# Mutating a nanobody against a bacterial 2Fe-2S ferredoxin

A helix-borne phenylalanine was the only aromatic residue in the site addressed on this bacterial 2Fe-2S ferredoxin, amid acidic, small and aliphatic neighbours. The binder was a nanobody (VHH). All structures and binding outcomes below were computational estimates, and none was measured.

Target sequence: MKAINITFTFQDGQPDQTHVAAEGESVLDVALNNNIQLQHNCGGVCGCSTCHVYIEQGENDLPEISDAEEDFIDRAENPRINSRLACQCVVQGGTSDLVVRIPPQHFLGH

Starting nanobody: QVQLQESGGGLVQPGGSLRLSCAASGTILSDFTNGWYRQAPGKERELVASIIPNGKAFYAESVEGRFTISRDNVKNTLYLQMNSLKPEDTAMYYCRDLFFNSWGQGTQVTVSS

Backbone model:
């Protein structure tokens, strides 16, 4: 079983974190399993949440982006050419170590 | 609301075959990555196979060459063809929509003589 390292960097200034990701885990899975706050879909109840991140290293080895994913990214705050949805960035054979930048997270109620 | 319903599990002898189905509603399976995962008693849930929107599939090493994931876009249904089954494949099998992070209730596969 192959594993990779995912290094998370934070636009809000939090220190970098590096965590191990196994095959079949998404970037979102790893973030949530390590208590990193990242907005995400919750079964259709949250009307605006996406798991938008920037892939700063390793993007070429991630699954190809789909038109549907691009549509959601276009509606995210500050989309960039290296924007992905973390839930779609699944670790699989040939995936190299990733560096993922977490944009500022907006909390409900404020 | 996303609903995922697995079927096709059962008891089968070593070397046998089964086809699992996962009927989806509230999501469009062809838009996002989906997969089959399995969990044996006392073990962590593990990826078995995944399929991305363009149809490319990935398989865990333990099942490569024996299992085939596929998707019927008209029926919005995910499949797992399991051939040459081994006792080690005994587990509860779950389908997952990664965009909504939704799981089915699972279907049991038991491979025993």
């Amino acid at each position: 079983m192959k594993a990779i390292n995912i290094t998370f960097t934070f636009q809000d200034g939090q220190p970098d974190q590096t965590h191990v990701a196994a095959e079949g885990e998404s970037v979102l899975d790893v973030a949530l399993n390590n208590n990193i706050q990242l907005q995400h879909n919750c079964g259709g109840v949250c009307g605006c949440s996406t798991c938008h991140v920037y892939i700063e290293q390793g993007e070429n080895d991630l699954p190809e982006i789909s038109d549907a994913e691009e549509d959601f990214i276009d509606r995210a705050e500050n989309p960039r050419i290296n924007s992905r949805l973390a839930c779609q960035c699944v670790v699989q054979g040939g995936t190299s170590d990733l560096v993922v930048r977490i944009p500022p997270q907006h909390f409900l109620g404020h | 609301q996303v609903q995922l319903q697995e079927s096709g599990g059962g008891l089968v002898q070593p070397g046998g075959s089964l086809r699992l189905s996962c009927a989806a509603s509230g999501t469009i399976l062809s838009d996002f990555t989906n997969g089959w995962y399995r969990q044996a008693p006392g073990k962590e849930r593990e990826l078995v196979a995944s399929i991305i929107p363009n149809g490319k599939a990935f398989y865990a090493e333990s099942v490569e060459g024996r299992f085939t994931i596929s998707r019927d876009n008209v029926k919005n249904t995910l499949y797992l063809q399991m051939n040459s089954l081994k006792p080690e494949d005994t587990a509860m099998y779950y389908c997952r929509d990664l965009f909504f992070n939704s799981w089915g209730q699972g279907t049991q596969v038991t491979v025993s003589s």

Residues were numbered sequentially along each chain, not by an antibody scheme. Each step mutated the reference, meaning the best design up to that point, and was compared with it.

## 1. F32S and T33L

Together, these CDR1 mutations were predicted to be strongly deleterious. In the starting binder, Phe32 lay against target Ala68, Phe72 and Gln88, while Thr33 hydrogen-bonded to Gln88 through both backbone and side chain. The variant could not be placed reliably, and the effects of losing the ring and the hydroxyl could not be separated.

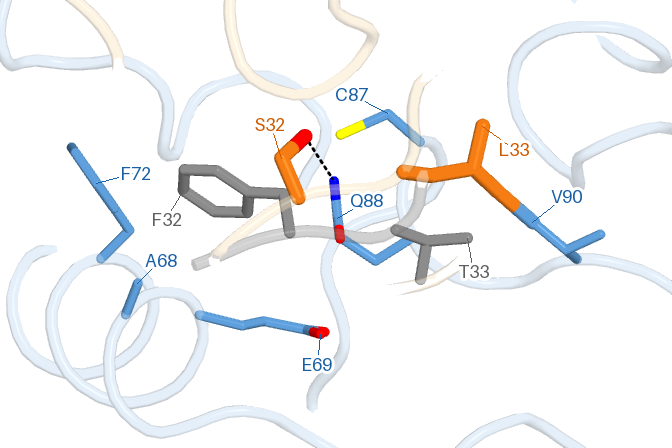
F32S and T33L near target Ala68, Phe72 and Gln88, with old side chains in gray, new ones in orange and target residues in blue. In every panel, a dashed line is a polar contact in that particular model; the text follows the consensus of the predictions, so the two can differ.

## 2. S50R

S50R, in CDR2, was also predicted to be strongly deleterious. Binder Ser50 had only grazed target Gln92, yet arginine left no dependable binding geometry. The long, charged side chain may have lacked room.

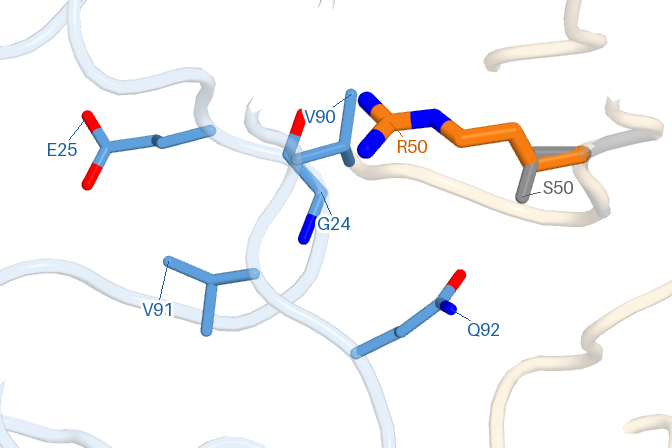
S50R overlaid on the earlier pose, near target Gly24, Val90 and Gln92.

## 3. F32Q and F99Y

The prediction for this pair was strongly deleterious. Binder Phe32 and the CDR3 residue Phe99 had both contacted target Phe72, with Phe99 also reaching Leu85. No reliable complex emerged, perhaps because both mutations brought polar groups to a hydrophobic patch.

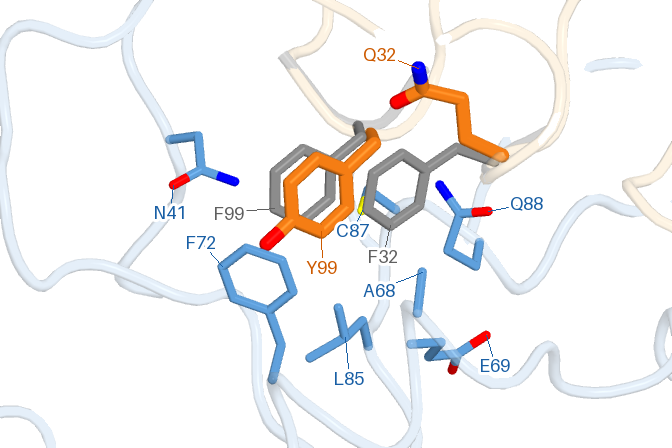
F32Q and F99Y overlaid on the earlier pose, around target Phe72, Leu85 and Gln88.

## 4. F32L

Leucine at binder position 32 was predicted to be strongly deleterious. The phenylalanine's contacts with target Ala68, Phe72 and Gln88 gave way to an uncertain placement. Hydrophobicity alone was apparently insufficient in this background.

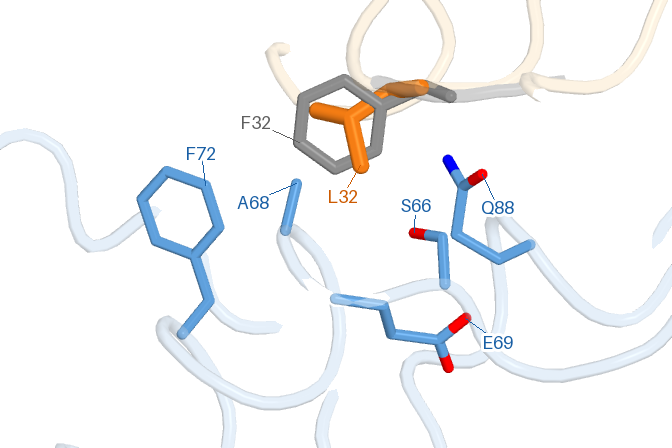
F32L beside target Ala68, Phe72 and Gln88.

## 5. F32W

F32W was predicted to be beneficial. Binder Trp32 kept the contacts with target Ala68, Phe72 and Gln88 and added Glu69. The broader indole ring probably covered more of this helical surface. The variant became the reference.

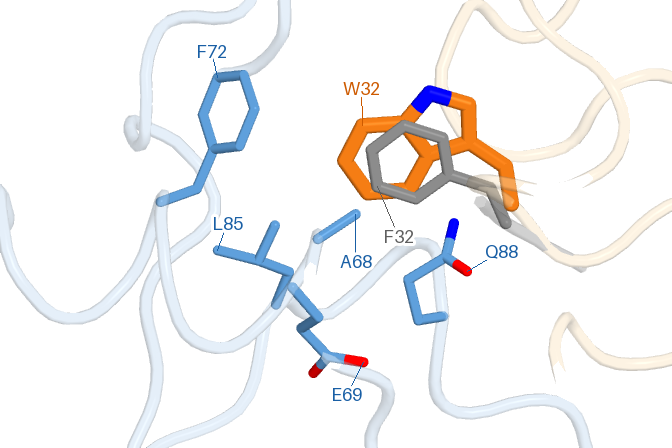
F32W beside target Ala68, Glu69, Phe72 and Gln88.

## 6. G26S and N101L

Combining G26S in CDR1 with N101L in CDR3 was predicted to be deleterious. Binder position 26 made no lasting target contact with either residue. Asn101 had brushed target Asp29 and Asn41, whereas Leu101 rested on Leu28. That added hydrophobic contact left the decline unexplained.

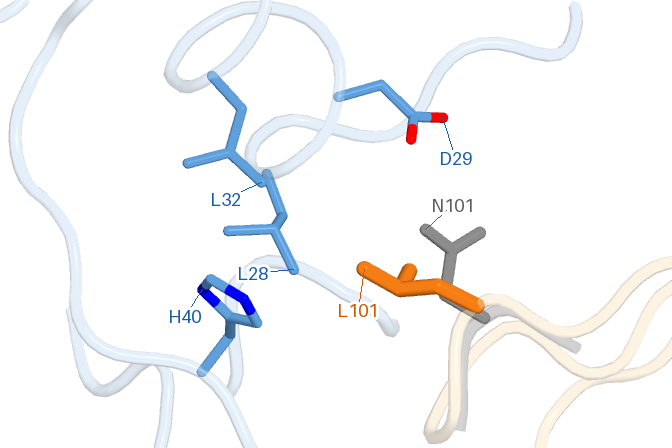
N101L near target Leu28 and Asp29.

## 7. T33S

A deleterious effect was predicted for T33S. Binder Ser33 preserved both hydrogen bonds to target Gln88, and binder Ile52 and Phe58 even gained contacts with target Val90 and Glu23, respectively. The contacts did not account for the result, although threonine's methyl group may have filled space or steadied the loop.

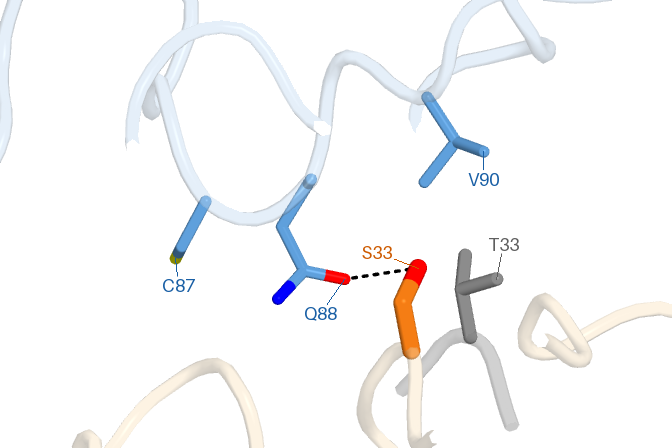
T33S near target Cys87, Gln88 and Val90.

## 8. D31E and F58L

These mutations were jointly predicted to be deleterious. In the binder's CDR1, Glu31 lay against target Ala68 just as Asp31 had. In CDR2, Phe58 had contacted target Gln92, but Leu58 met Glu23 instead. Loss of the ring was a plausible cause, though it was not isolated.

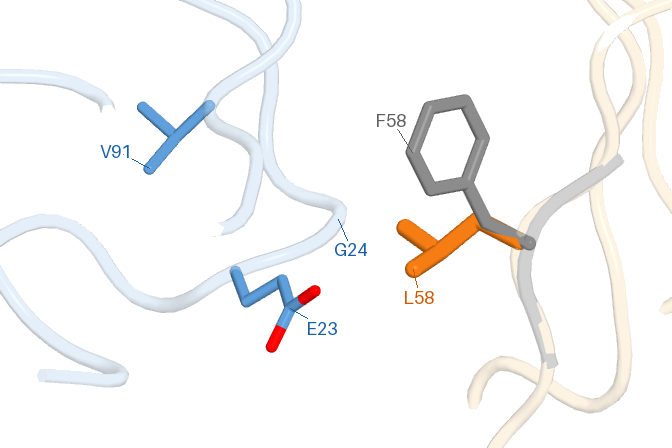
F58L near target Glu23 and Gly24, with the old binder overlaid on the new pose.

## 9. F58N and F100Q

Replacing both phenylalanines with amides was predicted to be deleterious. Binder Asn58 retained the contact with target Gln92 and hydrogen-bonded to Glu23. In CDR3, Gln100 formed a backbone hydrogen bond to target Asn41, which Phe100 had scarcely reached. The new bonds may not have repaid the cost of desolvating polar groups and giving up aromatic surface.

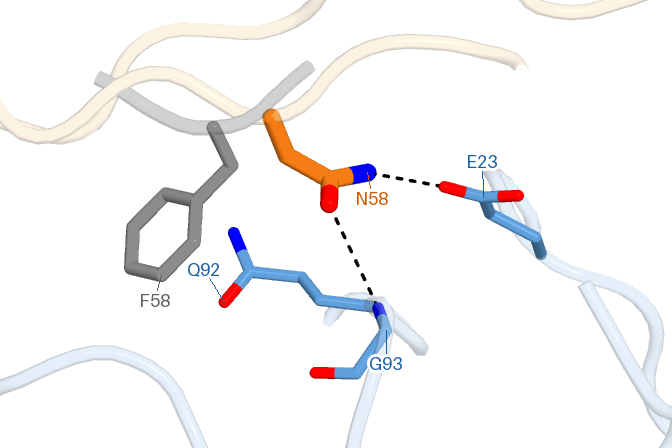
F58N near target Glu23, Gln92 and Gly93.

## 10. T33I and L98H

This pair was predicted to be beneficial. Binder Ile33 gave up threonine's side-chain hydrogen bond to target Gln88, kept the backbone one, and settled against Pro63, Gln88 and Val90. In CDR3, His98 contacted target Val90 as Leu98 had, while binder Phe58 additionally reached target Gly93.

Isoleucine shares threonine's branched shape but offers more nonpolar surface, which should suit a proline and a valine. Neither mutation was tested alone, however, so the gain belonged to the pair. Both joined Trp32 in the new reference.

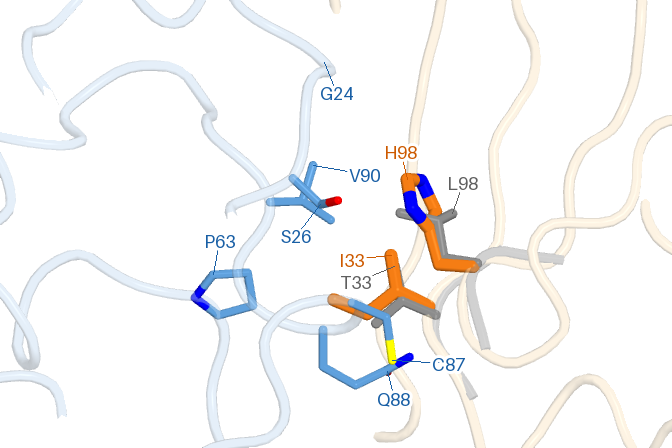
T33I and L98H near target Pro63, Gln88 and Val90.

## 11. R96P

R96P, in CDR3, was predicted to be strongly deleterious. Binder Arg96 had formed a salt bridge with target Asp29, and the proline variant had no credible placement. Proline removed the charge and may also have distorted the base of the loop.

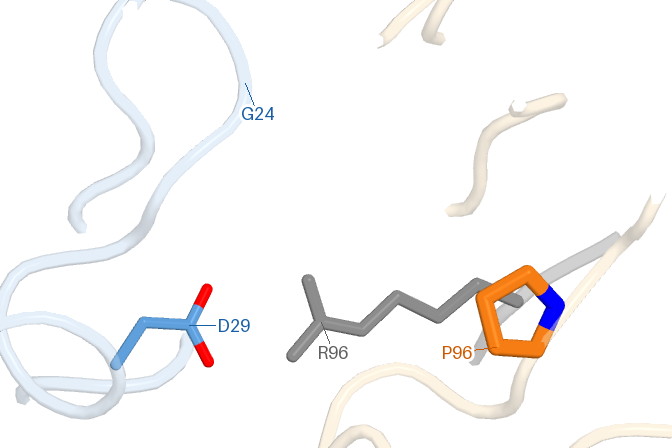
R96P overlaid on the earlier pose, near target Gly24 and Asp29.

## 12. I33S and F99S

The double serine variant was predicted to be strongly deleterious. Binder Ser33 hydrogen-bonded to target Gln88 but lost isoleucine's packing. Ser99 left target Phe72 and Leu85 and only skimmed His40 and Cys42.

The binder shifted, with framework Tyr37 and Leu47 moving from target Gly24 to Asp29 and Glu25, respectively, and binder Pro53 leaving target Ser66. Contacts gained in the move apparently could not replace the hydrophobic ones.

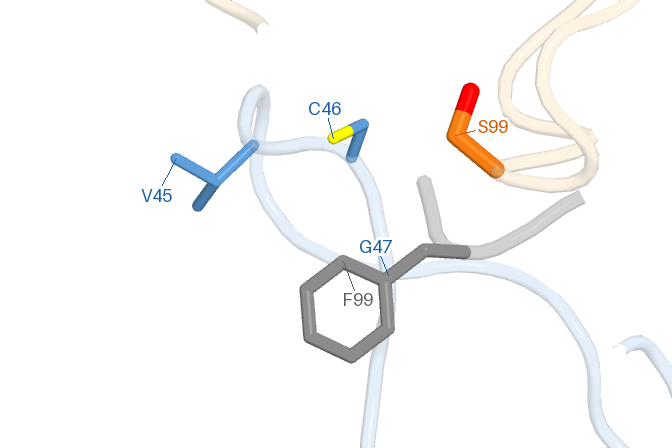
F99S near target Val45, Cys46 and Gly47, with the old binder overlaid on the new pose.

## 13. I33S

On its own, I33S was still predicted to be strongly deleterious. Binder Ser33 made backbone and side-chain hydrogen bonds to target Gln88 but no longer covered Pro63 or Val90. The framework slid as in step 12, binder Trp32 lost target Phe72, and binder Asp31 lost its backbone hydrogen bond to target Ser66. Isoleucine's bulk thus seemed to hold CDR1 in place.

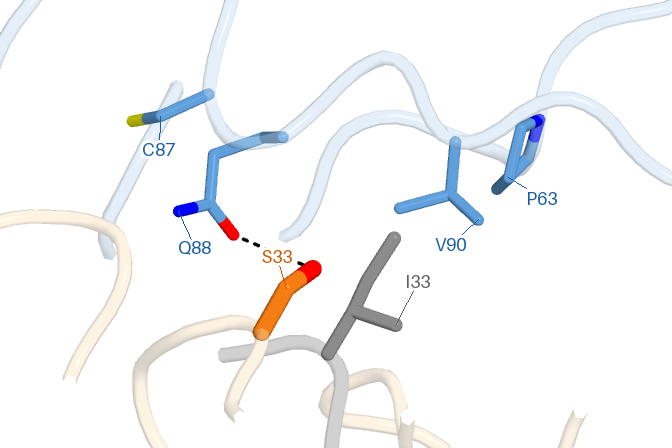
I33S near target Pro63, Gln88 and Val90.

## 14. W32Y

Tyrosine in place of binder Trp32 was predicted to be deleterious. It retained target Ala68 and Gln88 but lost Glu69 and Phe72, while binder Ile52 gained a contact with target Glu64. A single ring apparently spanned less of the helix than the indole.

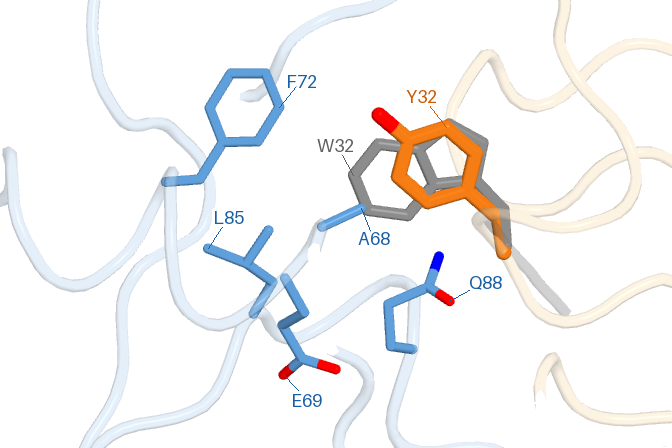
W32Y beside target Ala68, Glu69, Phe72 and Gln88.

## 15. S50N and R96D

A strongly deleterious outcome was predicted for these two mutations. In the reference, binder Ser50 hydrogen-bonded to target Gln92 and Arg96 paired with target Asp29. Neither replacement maintained a target contact, and binder Phe58 lost target Gly93. Repulsion between the new aspartate and Asp29 was a likely contributor, though S50N may have added to the loss.

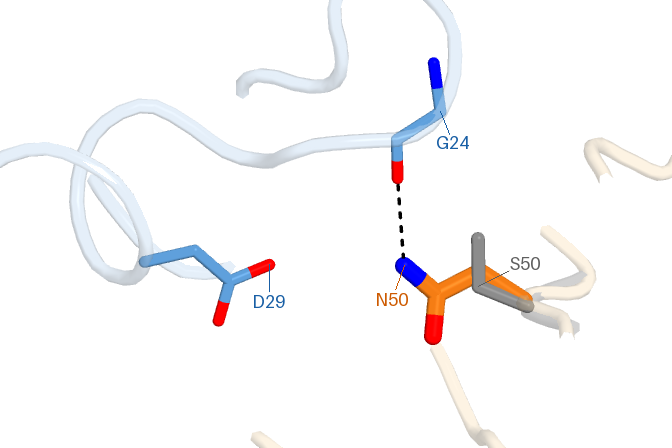
S50N near target Gly24 and Asp29, with the old binder overlaid on the new pose.

## 16. F99E

F99E was predicted to be strongly deleterious. Binder Phe99 had rested on target Phe72 and Leu85, and the glutamate variant yielded no trustworthy pose. A carboxylate probably suited neither that nonpolar patch nor the acidic target as a whole.

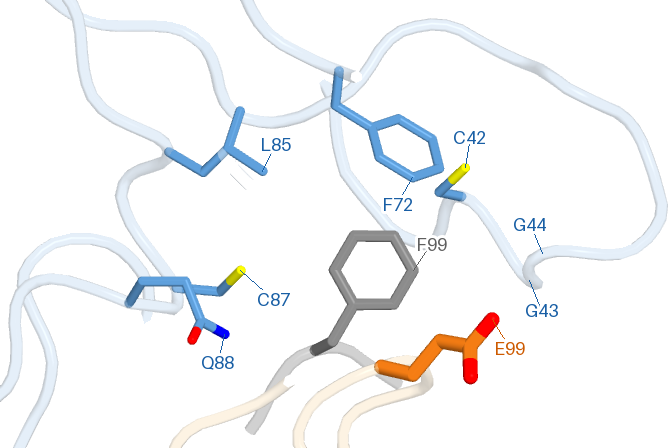
F99E overlaid on the earlier pose, near target Phe72 and Leu85.

## 17. W32S

The predicted effect of W32S was deleterious. Binder Ser32 exchanged tryptophan's packing on target Ala68, Glu69, Phe72 and Gln88 for a hydrogen bond to Gln88, and binder Asp31 lost its backbone bond to target Ser66. Unlike the serine variant of step 1, this one kept a defined pose, possibly because Ile33 now supported the loop.

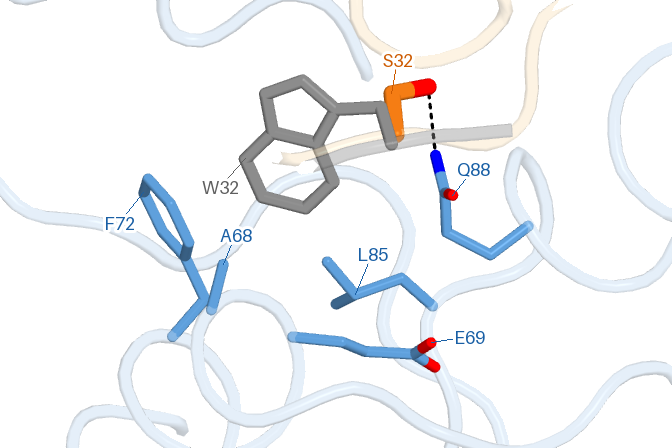
W32S beside target Ala68, Glu69, Phe72 and Gln88.

## 18. F100H

F100H was predicted to be neutral. Binder Phe100 had lain against target Gly43, whereas His100 made only glancing contact with Gly44. This contact probably contributed little, and the reference was retained.

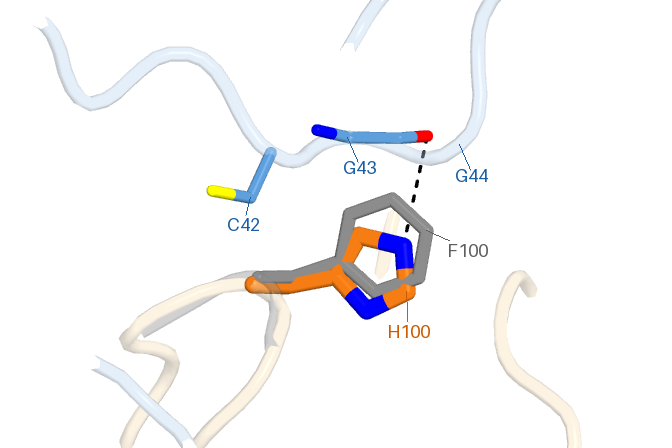
F100H near target Cys42, Gly43 and Gly44.

## The resulting design

The best design was that of step 10, carrying F32W, T33I and L98H. It was predicted to be far better than the starting nanobody, although confidence in its modelled interface was moderate.

Final nanobody: QVQLQESGGGLVQPGGSLRLSCAASGTILSDWINGWYRQAPGKERELVASIIPNGKAFYAESVEGRFTISRDNVKNTLYLQMNSLKPEDTAMYYCRDHFFNSWGQGTQVTVSS

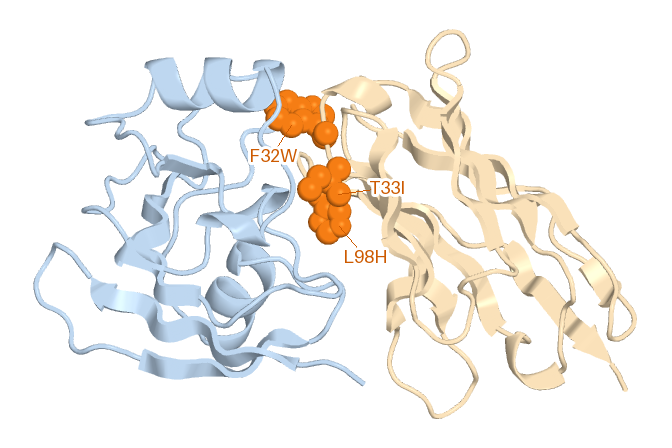
The whole final complex, with the target in pale blue, the binder in pale orange and the side chains changed from the start as orange spheres.

## What the predictions favored

The predictions favored hydrophobic coverage of target Phe72 from two loops. At binder position 32, tryptophan fared best and spanned target Ala68, Glu69, Phe72 and Gln88. At binder position 99, phenylalanine covered target Phe72 and Leu85, and every variant replacing it fared far worse. Binder position 33 was best served by isoleucine, introduced alongside His98, which packed on target Pro63 and Val90 while keeping a backbone hydrogen bond to Gln88.

Around this core, the predictions supported a positive binder Arg96 opposite target Asp29 and a small serine at binder position 50. Binder Phe58 also appeared worth keeping, though it was only changed in pairs, while position 100 tolerated histidine.

The changes to avoid were shrinking binder positions 32 or 33, placing a charge at 99, enlarging 50 and removing the arginine at 96. Trading packed surface for additional hydrogen bonds was repeatedly predicted to be deleterious.